# Minibinder variants against a Flavobacteriaceae lipocalin-like protein

The starting design is an 86-residue minibinder that lays its strands and loops against a largely β-stranded surface of its target, a lipocalin-like domain-containing protein from Flavobacteriaceae. All structures and binding outcomes here come from computation, and none has been measured.

Target sequence: MKKILLKINLLTLLTLVISCTENDDNSSNVDLIIGKWEYSTQYENDIQFTQNDCQPSTIEFTSNGNRTDKYYDQNLANECVLVDNVNLTWTKINNNTYQFNQNGDIYTENVTFENGNNKLILESSDDDGNGNVIIYKFVYNRIN

Starting design: MKPVEFEIRVNEADIPPGVLEAAKRAVEERKDEYEEAILVDYSPELNAVMLFLKLKGSKGRFYDVYVVQIEDGRVLVRKERRIRLQ

Modelled complex:
Amino acid sequence: MKKILLKINLLTLLTLVISCTENDDNSSNVDLIIGKWEYSTQYENDIQFTQNDCQPSTIEFTSNGNRTDKYYDQNLANECVLVDNVNLTWTKINNNTYQFNQNGDIYTENVTFENGNNKLILESSDDDGNGNVIIYKFVYNRIN
Amino acid sequence: MKPVEFEIRVNEADIPPGVLEAAKRAVEERKDEYEEAILVDYSPELNAVMLFLKLKGSKGRFYDVYVVQIEDGRVLVRKERRIRLQ
Repeated sequence: MKKILLKINLLTLLTLVISCTENDDNSSNVDLIIGKWEYSTQYENDIQFTQNDCQPSTIEFTSNGNRTDKYYDQNLANECVLVDNVNLTWTKINNNTYQFNQNGDIYTENVTFENGNNKLILESSDDDGNGNVIIYKFVYNRIN
Repeated sequence: MKPVEFEIRVNEADIPPGVLEAAKRAVEERKDEYEEAILVDYSPELNAVMLFLKLKGSKGRFYDVYVVQIEDGRVLVRKERRIRLQ
């Protein structure tokens, strides 16, 4: 009489654990854009300009979704004056895109933070309908 | 066709009616190019106003700076430069 011996081999399963890391916000719930920012320079298609010799324009973002822009320029007497003082609302769409609303005029800009979150870069583009795209970058330094 | 939105950011009473009318006419003549006009300064010494004219359809909020001046009974309109507000 033949006895059949069953040998059970232990099967070693190598499991690959795919770790999904949430690249979600920094647990603080405070948007890095909040604060007051001072104009430094601008670019059009990587060519640097400055607009005028007046005191720098400013942008202030507040946690309630408000944005206040102040723009200074020379008047007809060549004196630096506050020319534009506008209020907008802002919303973060994703990590690099912010939406702005000025009196129903809605637009978006790409946002980059540099220099340890002390430099703000606002990027947008215009298409003139002739296939010409101008990329605008506005650079700001944090002042609060 | 939509008219150009026209805003005055100085005391309108300080602007002589003839200068204000010349500014409004200059804007109306350019309604194919611009959708908004902002009168930002008046100089009694020059008998002139400074206007910011927003380009039609500009997503970057571009304005052309114009000066409208009355000199010796003549209306002079000059385009100076392009700026971006904000």

Binder Asp41, Ser43, Leu46, Met50 and Val67 gather around the target's loop residue Leu76. Binder Arg9, Arg61, Arg81 and Arg84 form salt bridges with target Asp84, Asp105, Asp73 and Glu109, respectively, while binder Ile83 and Leu85 rest on target Tyr71. Each variant is compared with its parent, the best design up to that point.

## 1. Arg9 to Asp, Asp41 to Glu, Ser43 to Thr

In the binder, Arg9 pairs with target Asp84, Asp41 lies against target Asn75 and Leu76 and hydrogen-bonds to the Leu76 backbone, and Ser43 touches Leu76. Computed binding goes down sharply. The variant cannot be placed reliably on the target, so its contacts are unknown. Charge reversal opposite Asp84 is a plausible cause, but any of the mutations could contribute.

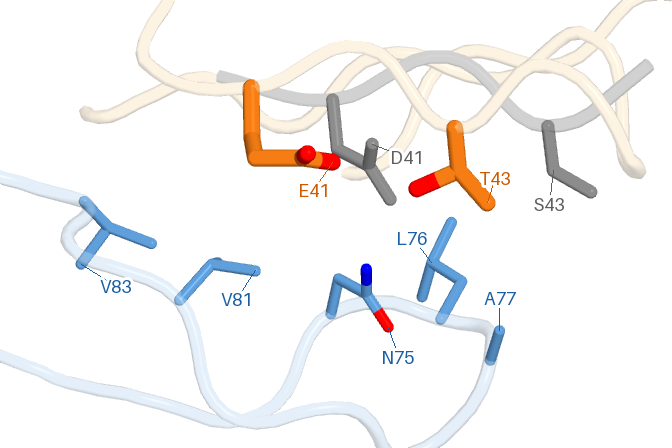
Binder Asp41 to Glu and Ser43 to Thr near target Asn75, Leu76 and Ala77, with old side chains gray, new ones orange and target residues blue. Only one of the repeated predictions is pictured each time, with dashes for its possible hydrogen bonds; the text goes by what most predictions agree on, which may be fewer bonds.

## 2. Asp41 to Ser

This mutation shortens the binder's strand 2 residue that hydrogen-bonds to the backbone of target Leu76. The calculation disfavors it. Serine only grazes Asn75 and Leu76, the hydrogen bond is gone, and binder Met50 loses Asn75. Aspartate probably has the reach and geometry to hold this target loop.

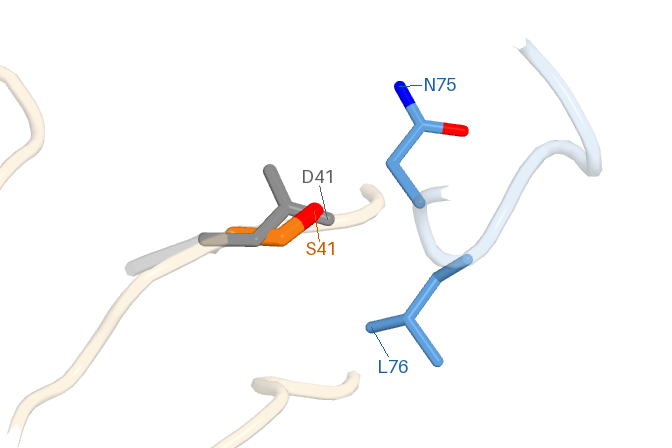
Binder Asp41 to Ser beside target Asn75 and Leu76.

## 3. Arg84 to Lys

Binder Arg84, on strand 5, pairs with target Glu109 and leans on Phe138. The mutation is predicted to be tolerated, with no real change, and the parent stays. Lysine keeps both interactions, suggesting that a positive charge on a long aliphatic stem is enough.

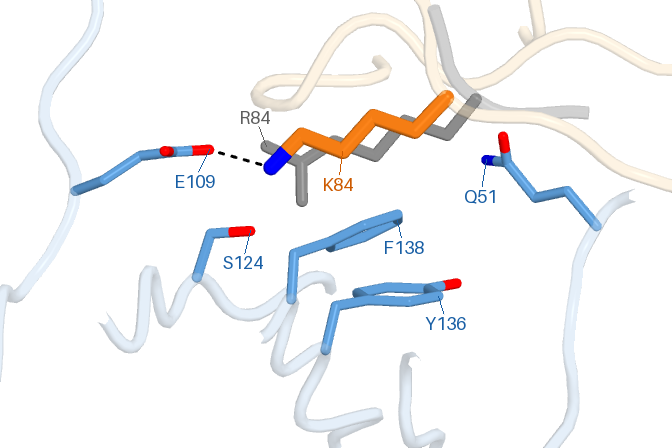
Binder Arg84 to Lys near target Glu109 and Phe138.

## 4. Phe62 to Ile, Arg84 to Lys, Gln86 to Gly

Binder Phe62 touches target Tyr136, and Arg84 meets Glu109 and Phe138. The binder's terminal Gln86 lies on target Asp69 and Val86 and hydrogen-bonds to Gln102. The combination is computed to be favorable and becomes the parent.

Ile62 keeps Tyr136, Lys84 adds a backbone hydrogen bond to target Gln51, and Gly86 bonds through its backbone to target Arg67. Binder Phe52 also reaches Tyr71. Since Lys84 alone is neutral, the gain probably involves position 62 or 86, perhaps by letting the binder settle closer.

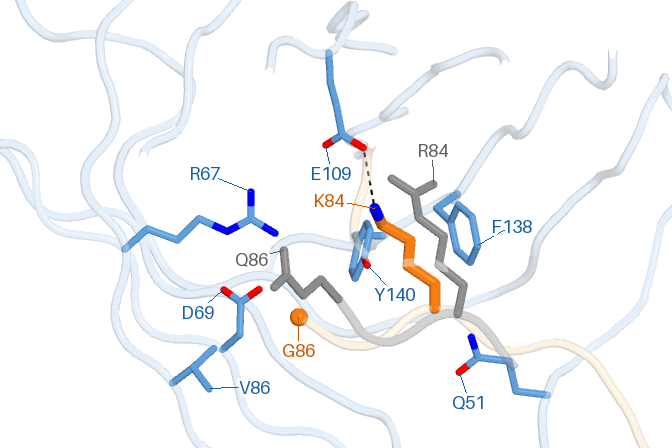
Binder Arg84 to Lys and Gln86 to Gly among target Gln51, Arg67, Glu109 and Phe138.

## 5. Leu46 to Met

Leu46 sits in a binder loop against target Leu76. Computed binding holds level, and the mutation is not kept. Methionine makes the same contact, so either nonpolar side chain appears to serve. A new hydrogen bond from binder Arg81 to the target Gln51 backbone brings no evident benefit.

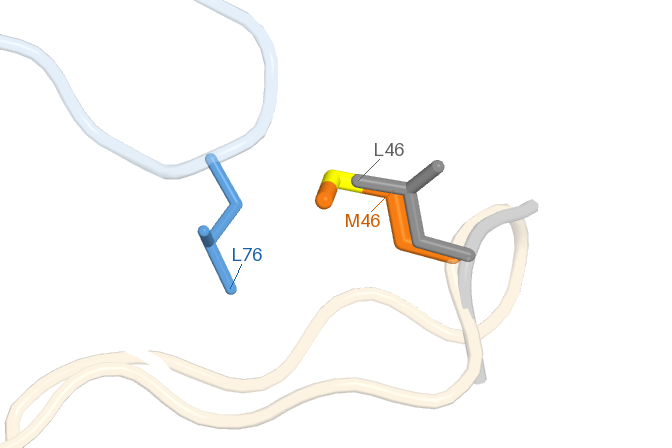
Binder Leu46 to Met beside target Leu76.

## 6. Gly86 to His

Binder Gly86 engages target Arg67 through its backbone. The calculation rates this variant about equal to the parent, which is retained. Histidine hydrogen-bonds to target Arg67 and Tyr107 and lies against Asp69 and Tyr107. These added contacts may only offset the cost of fixing a side chain in place.

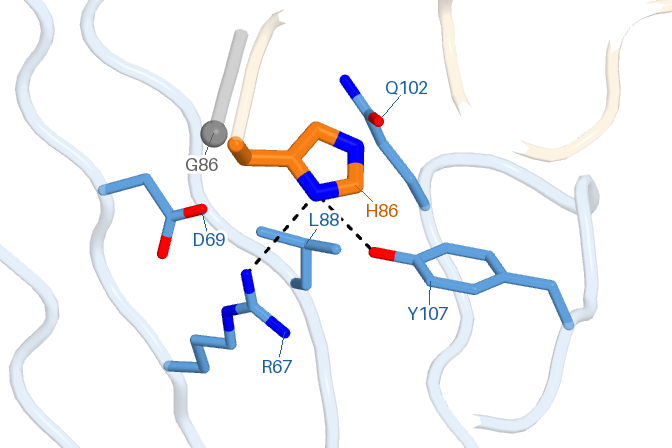
Binder Gly86 to His near target Arg67, Asp69 and Tyr107.

## 7. Asp41 to Met, Ile83 to Met, Leu85 to Met

Binder Asp41 holds the target's Leu76 loop, Ile83 and Leu85 share target Tyr71, and Leu85 also touches target Asp84. This variant is expected to be a weaker binder. Met83 and Met85 keep Tyr71, but the Asp84 contact goes, Met41 touches only Asn75, and binder Arg61 lets go of target Gln102. Losing the Asp41 hydrogen bond is a likely contributor, as in variant 2.

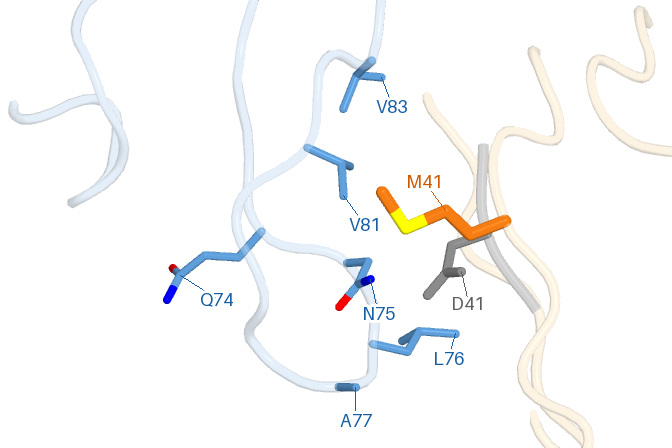
Binder Asp41 to Met beside target Asn75, Leu76 and Ala77.

## 8. Ser43 to Asp, Gly57 to Val, Leu85 to His

Binder Ser43 touches target Leu76, Gly57 skims Asp126, and Leu85 meets Tyr71 and Asp84. Together the mutations are predicted to be tolerated without gain, so the parent stands. Asp43 and His85 keep the old contacts and Val57 brushes target Asp126 and Asp127, although binder Phe52 and Ile83 slip off Tyr71. The three mutated sites seem fairly permissive, at least in this combination.

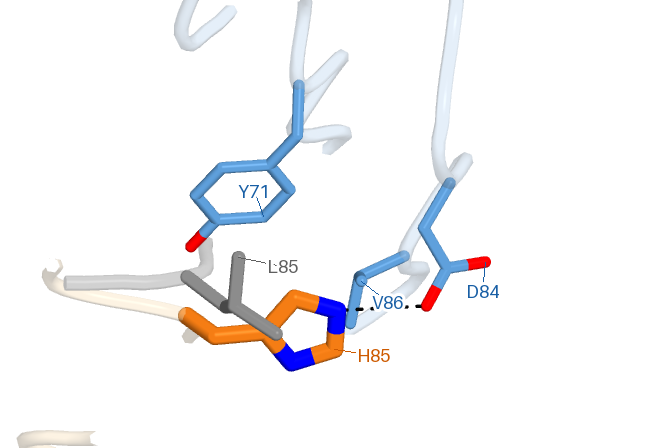
Binder Leu85 to His near target Tyr71, Asp84 and Val86.

## 9. Ile83 to Val

The mutation trims one carbon from the binder's strand 5 residue on target Tyr71. It is predicted to be advantageous and is carried forward. Valine keeps Tyr71, while binder Val40, Asp41 and Arg61 lose packing on target Val83, packing on Leu76 and the hydrogen bond to Gln102, respectively. The contacts do not explain the gain, though a compact β-branched residue may fit better.

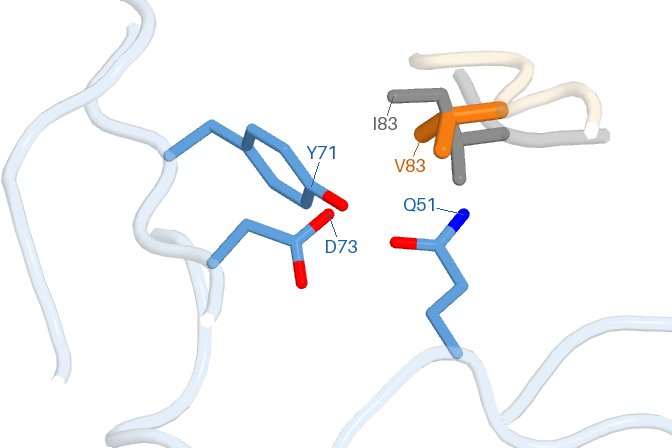
Binder Ile83 to Val near target Gln51, Tyr71 and Asp73.

## 10. Glu33 to Lys, Met50 to Lys, Phe52 to Leu

Binder Glu33, in helix 1, has no lasting target contact. On strand 3, Met50 touches target Asn75 and Leu76, and Phe52 touches target Asp73 and Val83. Computed binding goes up, making this the new parent.

The binder shifts on the target. Lys50 forms a salt bridge with Asp73 and hydrogen-bonds to the Gln74 backbone while still lying along Leu76. Leu52 only skims target Tyr71 and Val83, and Lys33 stays clear. Binder Val40 regains target Val83, Asp41 and Leu46 close on Leu76, and like-charge approaches between binder Glu35 and target Asp105 and between binder Arg61 and target Arg67 disappear. Lysine's nonpolar stem and charged tip seem well matched to position 50, but its share of the gain is not isolated.

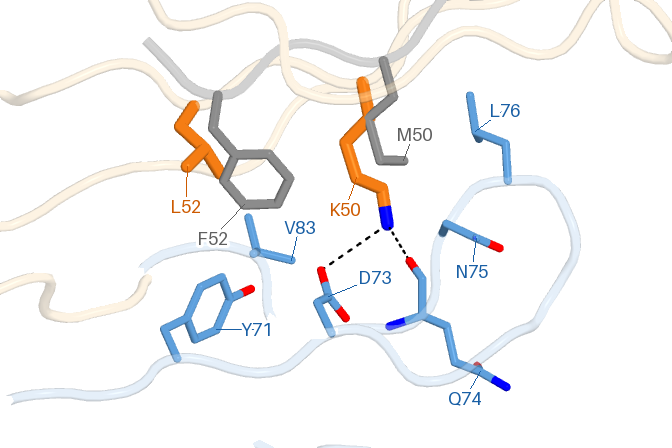
Binder Met50 to Lys and Phe52 to Leu near target Asp73, Gln74, Leu76 and Val83.

## 11. Gly18 to Ala

Gly18 lies in the binder's helix 1, away from the target. The calculation is indifferent, and glycine stays. Alanine makes no target contact either, and although binder Arg61 now rests on target Gln102, any added helix stability does not show in predicted binding.

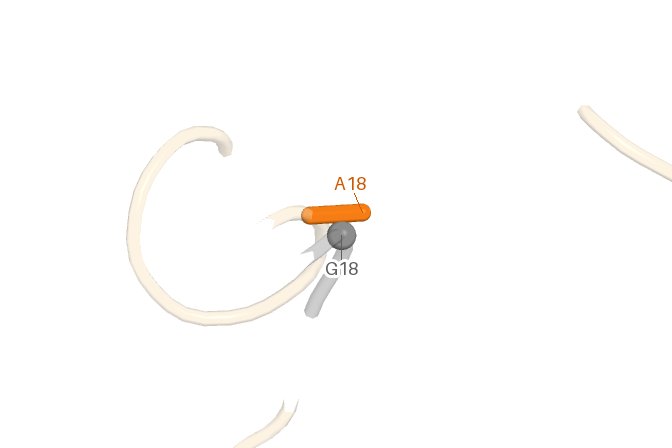
Binder Gly18 to Ala, with no target residue close enough to draw.

## 12. Lys56 to Arg, Arg81 to Phe, Val83 to Leu

Binder Lys56 has no regular partner, and Val83 sits on target Tyr71. Binder Arg81 forms salt bridges with target Asp53 and Asp73, hydrogen-bonds to the Asn52 backbone and touches Gln51. The set is computed to be unfavorable. Phe81 retains only Gln51, Leu83 leaves Tyr71 to brush Gln51 and target Phe138, and Arg56 remains unengaged. Taking a positive charge out of this acidic patch probably hurts, and the lost Tyr71 contact may add to the cost.

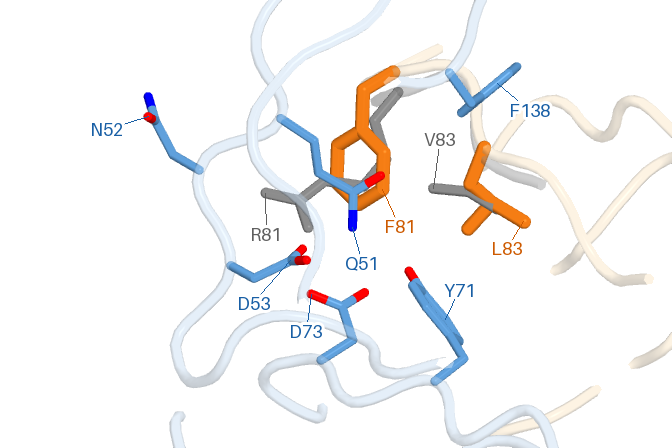
Binder Arg81 to Phe and Val83 to Leu among target Gln51, Asp53, Tyr71 and Asp73.

## 13. Val40 to Leu, Asp41 to Ser, Leu52 to Gln

Binder Val40 touches target Val83, Asp41 grips the Leu76 loop, and Leu52 lightly meets target Tyr71 and Val83. A much weaker binder is expected. Leu40 keeps target Val83 and Gln52 grazes it, but Ser41 holds only Asn75. Binder Arg9, Lys50 and Arg61 lose their salt bridges to target Asp84, Asp73 and Asp105, with Arg61 moving toward Asp69 and the like-charged Arg67. Ser41 is already disfavored alone, and its companions may deepen the disruption.

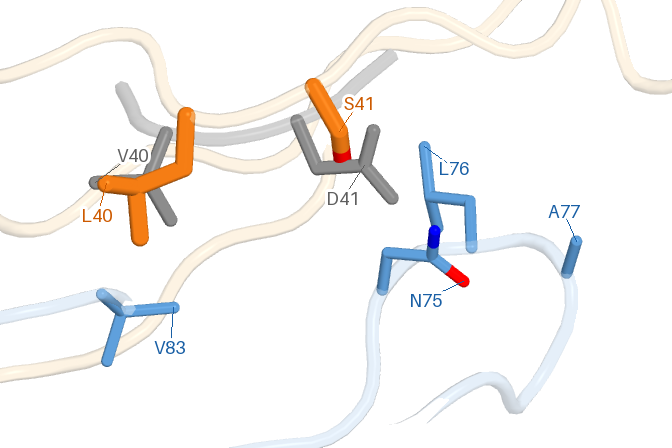
Binder Asp41 to Ser and Val40 to Leu near target Asn75, Leu76 and Val83.

## 14. Lys33 to Leu, Gly60 to Glu, Val83 to Asp

Binder Lys33 is off the interface, Gly60 skims target Glu109, Ser124 and Asp126, and Val83 rests on Tyr71. The calculation disfavors this variant. Glu60 hydrogen-bonds to Ser124 but lies against Glu109, and Asp83 hydrogen-bonds to Tyr71 but approaches target Asp73. Leu33 touches nothing on the target. Binder Lys59 loses Asp126, Arg81 loses Asp53, and Arg61 trades Asp105 for target Asp69 and Asp84. Adding carboxylates to an already acidic interface likely outweighs the new hydrogen bonds.

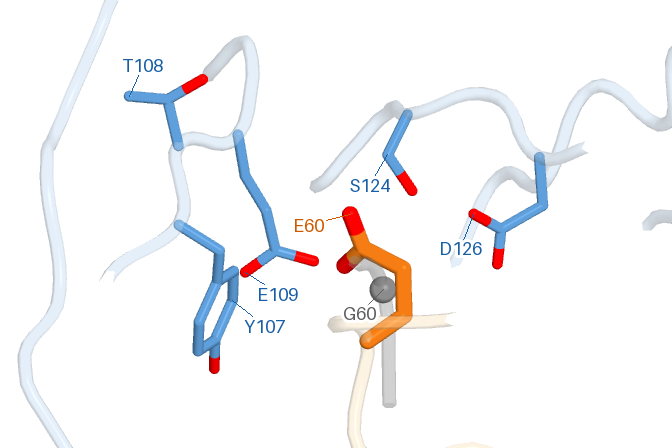
Binder Gly60 to Glu near target Glu109, Ser124 and Asp126.

## 15. Ala48 to Asp, Lys50 to His, Gly57 to Leu

Binder Ala48 and Gly57 lightly touch target Leu76 and Asp126, respectively, while Lys50 engages Asp73, Gln74 and Leu76. Computed binding goes down. Asp48 presses on Leu76 and Leu57 brushes target Asp126 and Asp127, but His50 scarcely reaches Asp73 and Gln74, and binder Asp41 loses Asn75. Shorter and mostly uncharged, histidine is probably a poor substitute for lysine, although the other mutations may share the cost.

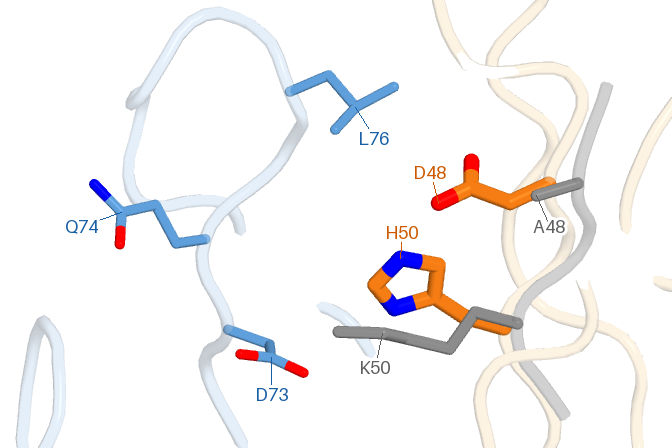
Binder Lys50 to His and Ala48 to Asp near target Asp73, Gln74 and Leu76.

## 16. Tyr66 to Trp

Tyr66, on the binder's strand 4, has no persistent contact with the target. The mutation is favored by the calculation and joins the parent. Tryptophan makes no such contact either, so the interface offers no explanation. The larger ring might steady the binder's own fold.

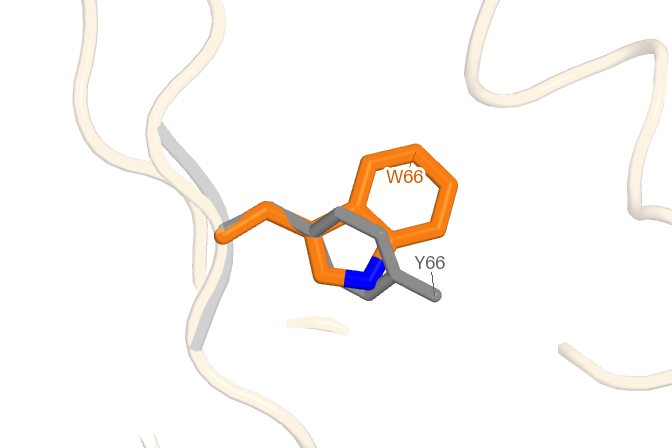
Binder Tyr66 to Trp, with no target residue near enough to show.

## 17. Gly86 to Arg

The binder's terminal glycine makes a backbone hydrogen bond to target Arg67. Replacing it is predicted to be severely damaging. Arg86 gives up that bond, lies on target Val86 and Gln102, and bonds through its backbone to Tyr107. Its length and positive charge may push the terminus away from Arg67, a partner that the tolerated histidine retains.

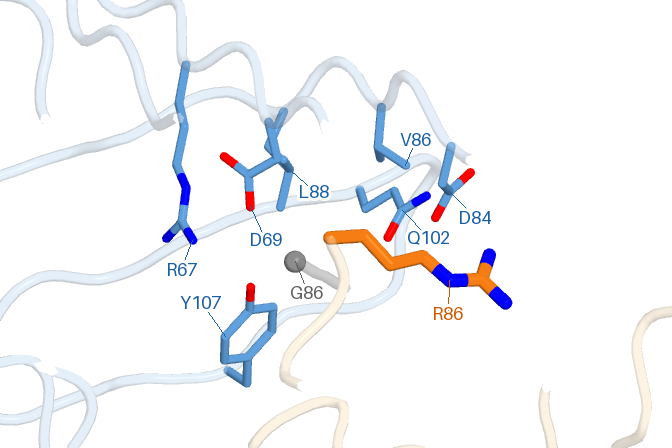
Binder Gly86 to Arg among target Arg67, Val86, Gln102 and Tyr107.

## 18. Gly60 to Gln

Gly60, in a binder loop, passes close to target Glu109 and Ser124. This mutation is computed to be strongly unfavorable. Glutamine lies on target Tyr107, binder Arg61 switches from target Asp105 to Asp84, and binder Arg82 loses its salt bridge to target Glu44. Both Gln60 and the earlier Glu60 variant displace Arg61, which suggests that the loop needs glycine's small size or backbone freedom, beyond any question of charge.

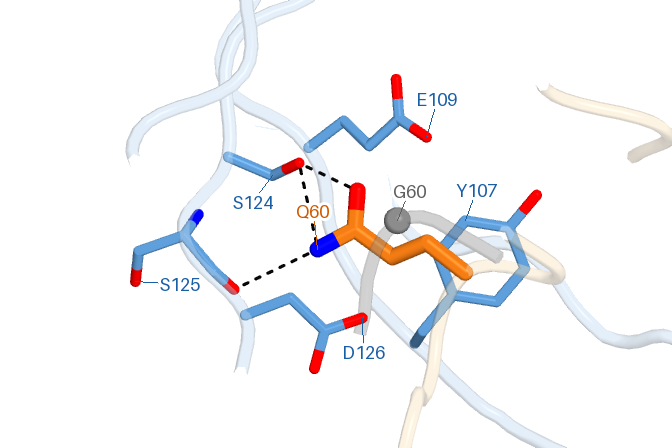
Binder Gly60 to Gln near target Tyr107, Glu109 and Ser124.

## 19. Arg61 to Asn, Val65 to Phe, Gly86 to Phe

Binder Arg61 pairs with target Asp105, hydrogen-bonds to Gln102 and lies on Tyr107. Binder Val65 grazes target Tyr71 and Asp73, and Gly86 bonds to Arg67. Computed binding falls steeply. Asn61 only brushes target Tyr107 and Asp126, while Phe86, like Arg86, leaves Arg67 for Tyr107. Phe65 fills in against Tyr71 and Asp73 as binder Lys50 and Arg81 lose salt bridges to Asp73 and Asp53. The added packing apparently cannot replace the polar anchors, though no single mutation can be blamed.

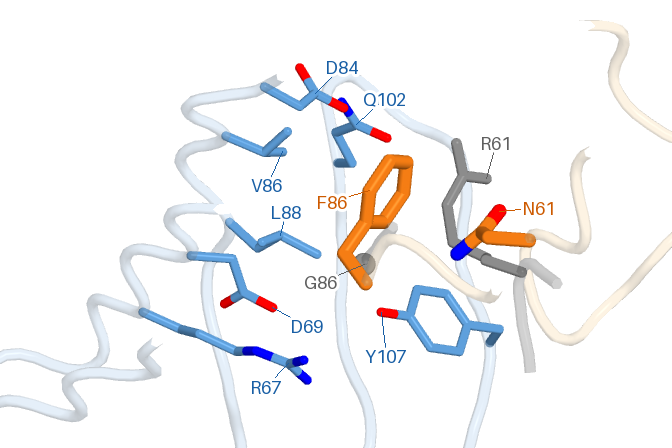
Binder Gly86 to Phe and Arg61 to Asn among target Arg67, Gln102 and Tyr107.

## The final design and what the target wants

The best design is variant 16, which carries Lys33, Lys50, Leu52, Ile62, Trp66, Val83, Lys84 and Gly86 in place of the starting residues. It is expected to be a much stronger binder than the start, and its interface is modelled with confidence.

Final design: MKPVEFEIRVNEADIPPGVLEAAKRAVEERKDKYEEAILVDYSPELNAVKLLLKLKGSKGRIYDVWVVQIEDGRVLVRKERRVKLG

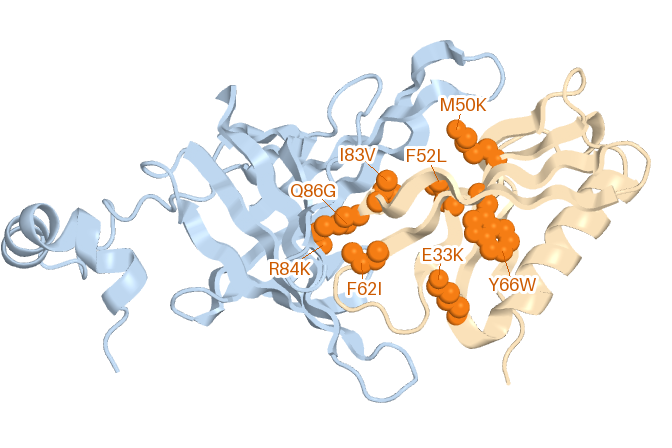
The final complex, with the target pale blue, the binder pale orange and side chains that differ from the start as orange spheres.

The predictions favor long, positive side chains facing this acidic surface. Binder Arg9 meets target Asp84, Lys50 meets Asp73, Arg61 meets Asp105, Arg81 meets Asp53 and Asp73, and Arg82 meets Glu44. Position 84 takes lysine or arginine against target Glu109 and Phe138. Support for the individual charges comes mostly from combined mutations and modelled contacts.

At the target's Leu76 loop, the calculation prefers aspartate at binder position 41 for its hydrogen bond to the backbone, with leucine or methionine nearby at 46. Modest nonpolar residues supply the packing in the final design, with binder Val83 and Leu85 on target Tyr71 and Ile62 on target Tyr136 and Phe138. Glycine is favored at binder position 60, and glycine or histidine at 86, where both keep hold of target Arg67.

The predictions argue against replacing binder Asp41, adding a side chain at 60, or putting arginine, and possibly phenylalanine, at 86. They also discourage placing carboxylates beside target Asp73, Glu109 or Asp84, and trading the salt bridges for bulkier packing.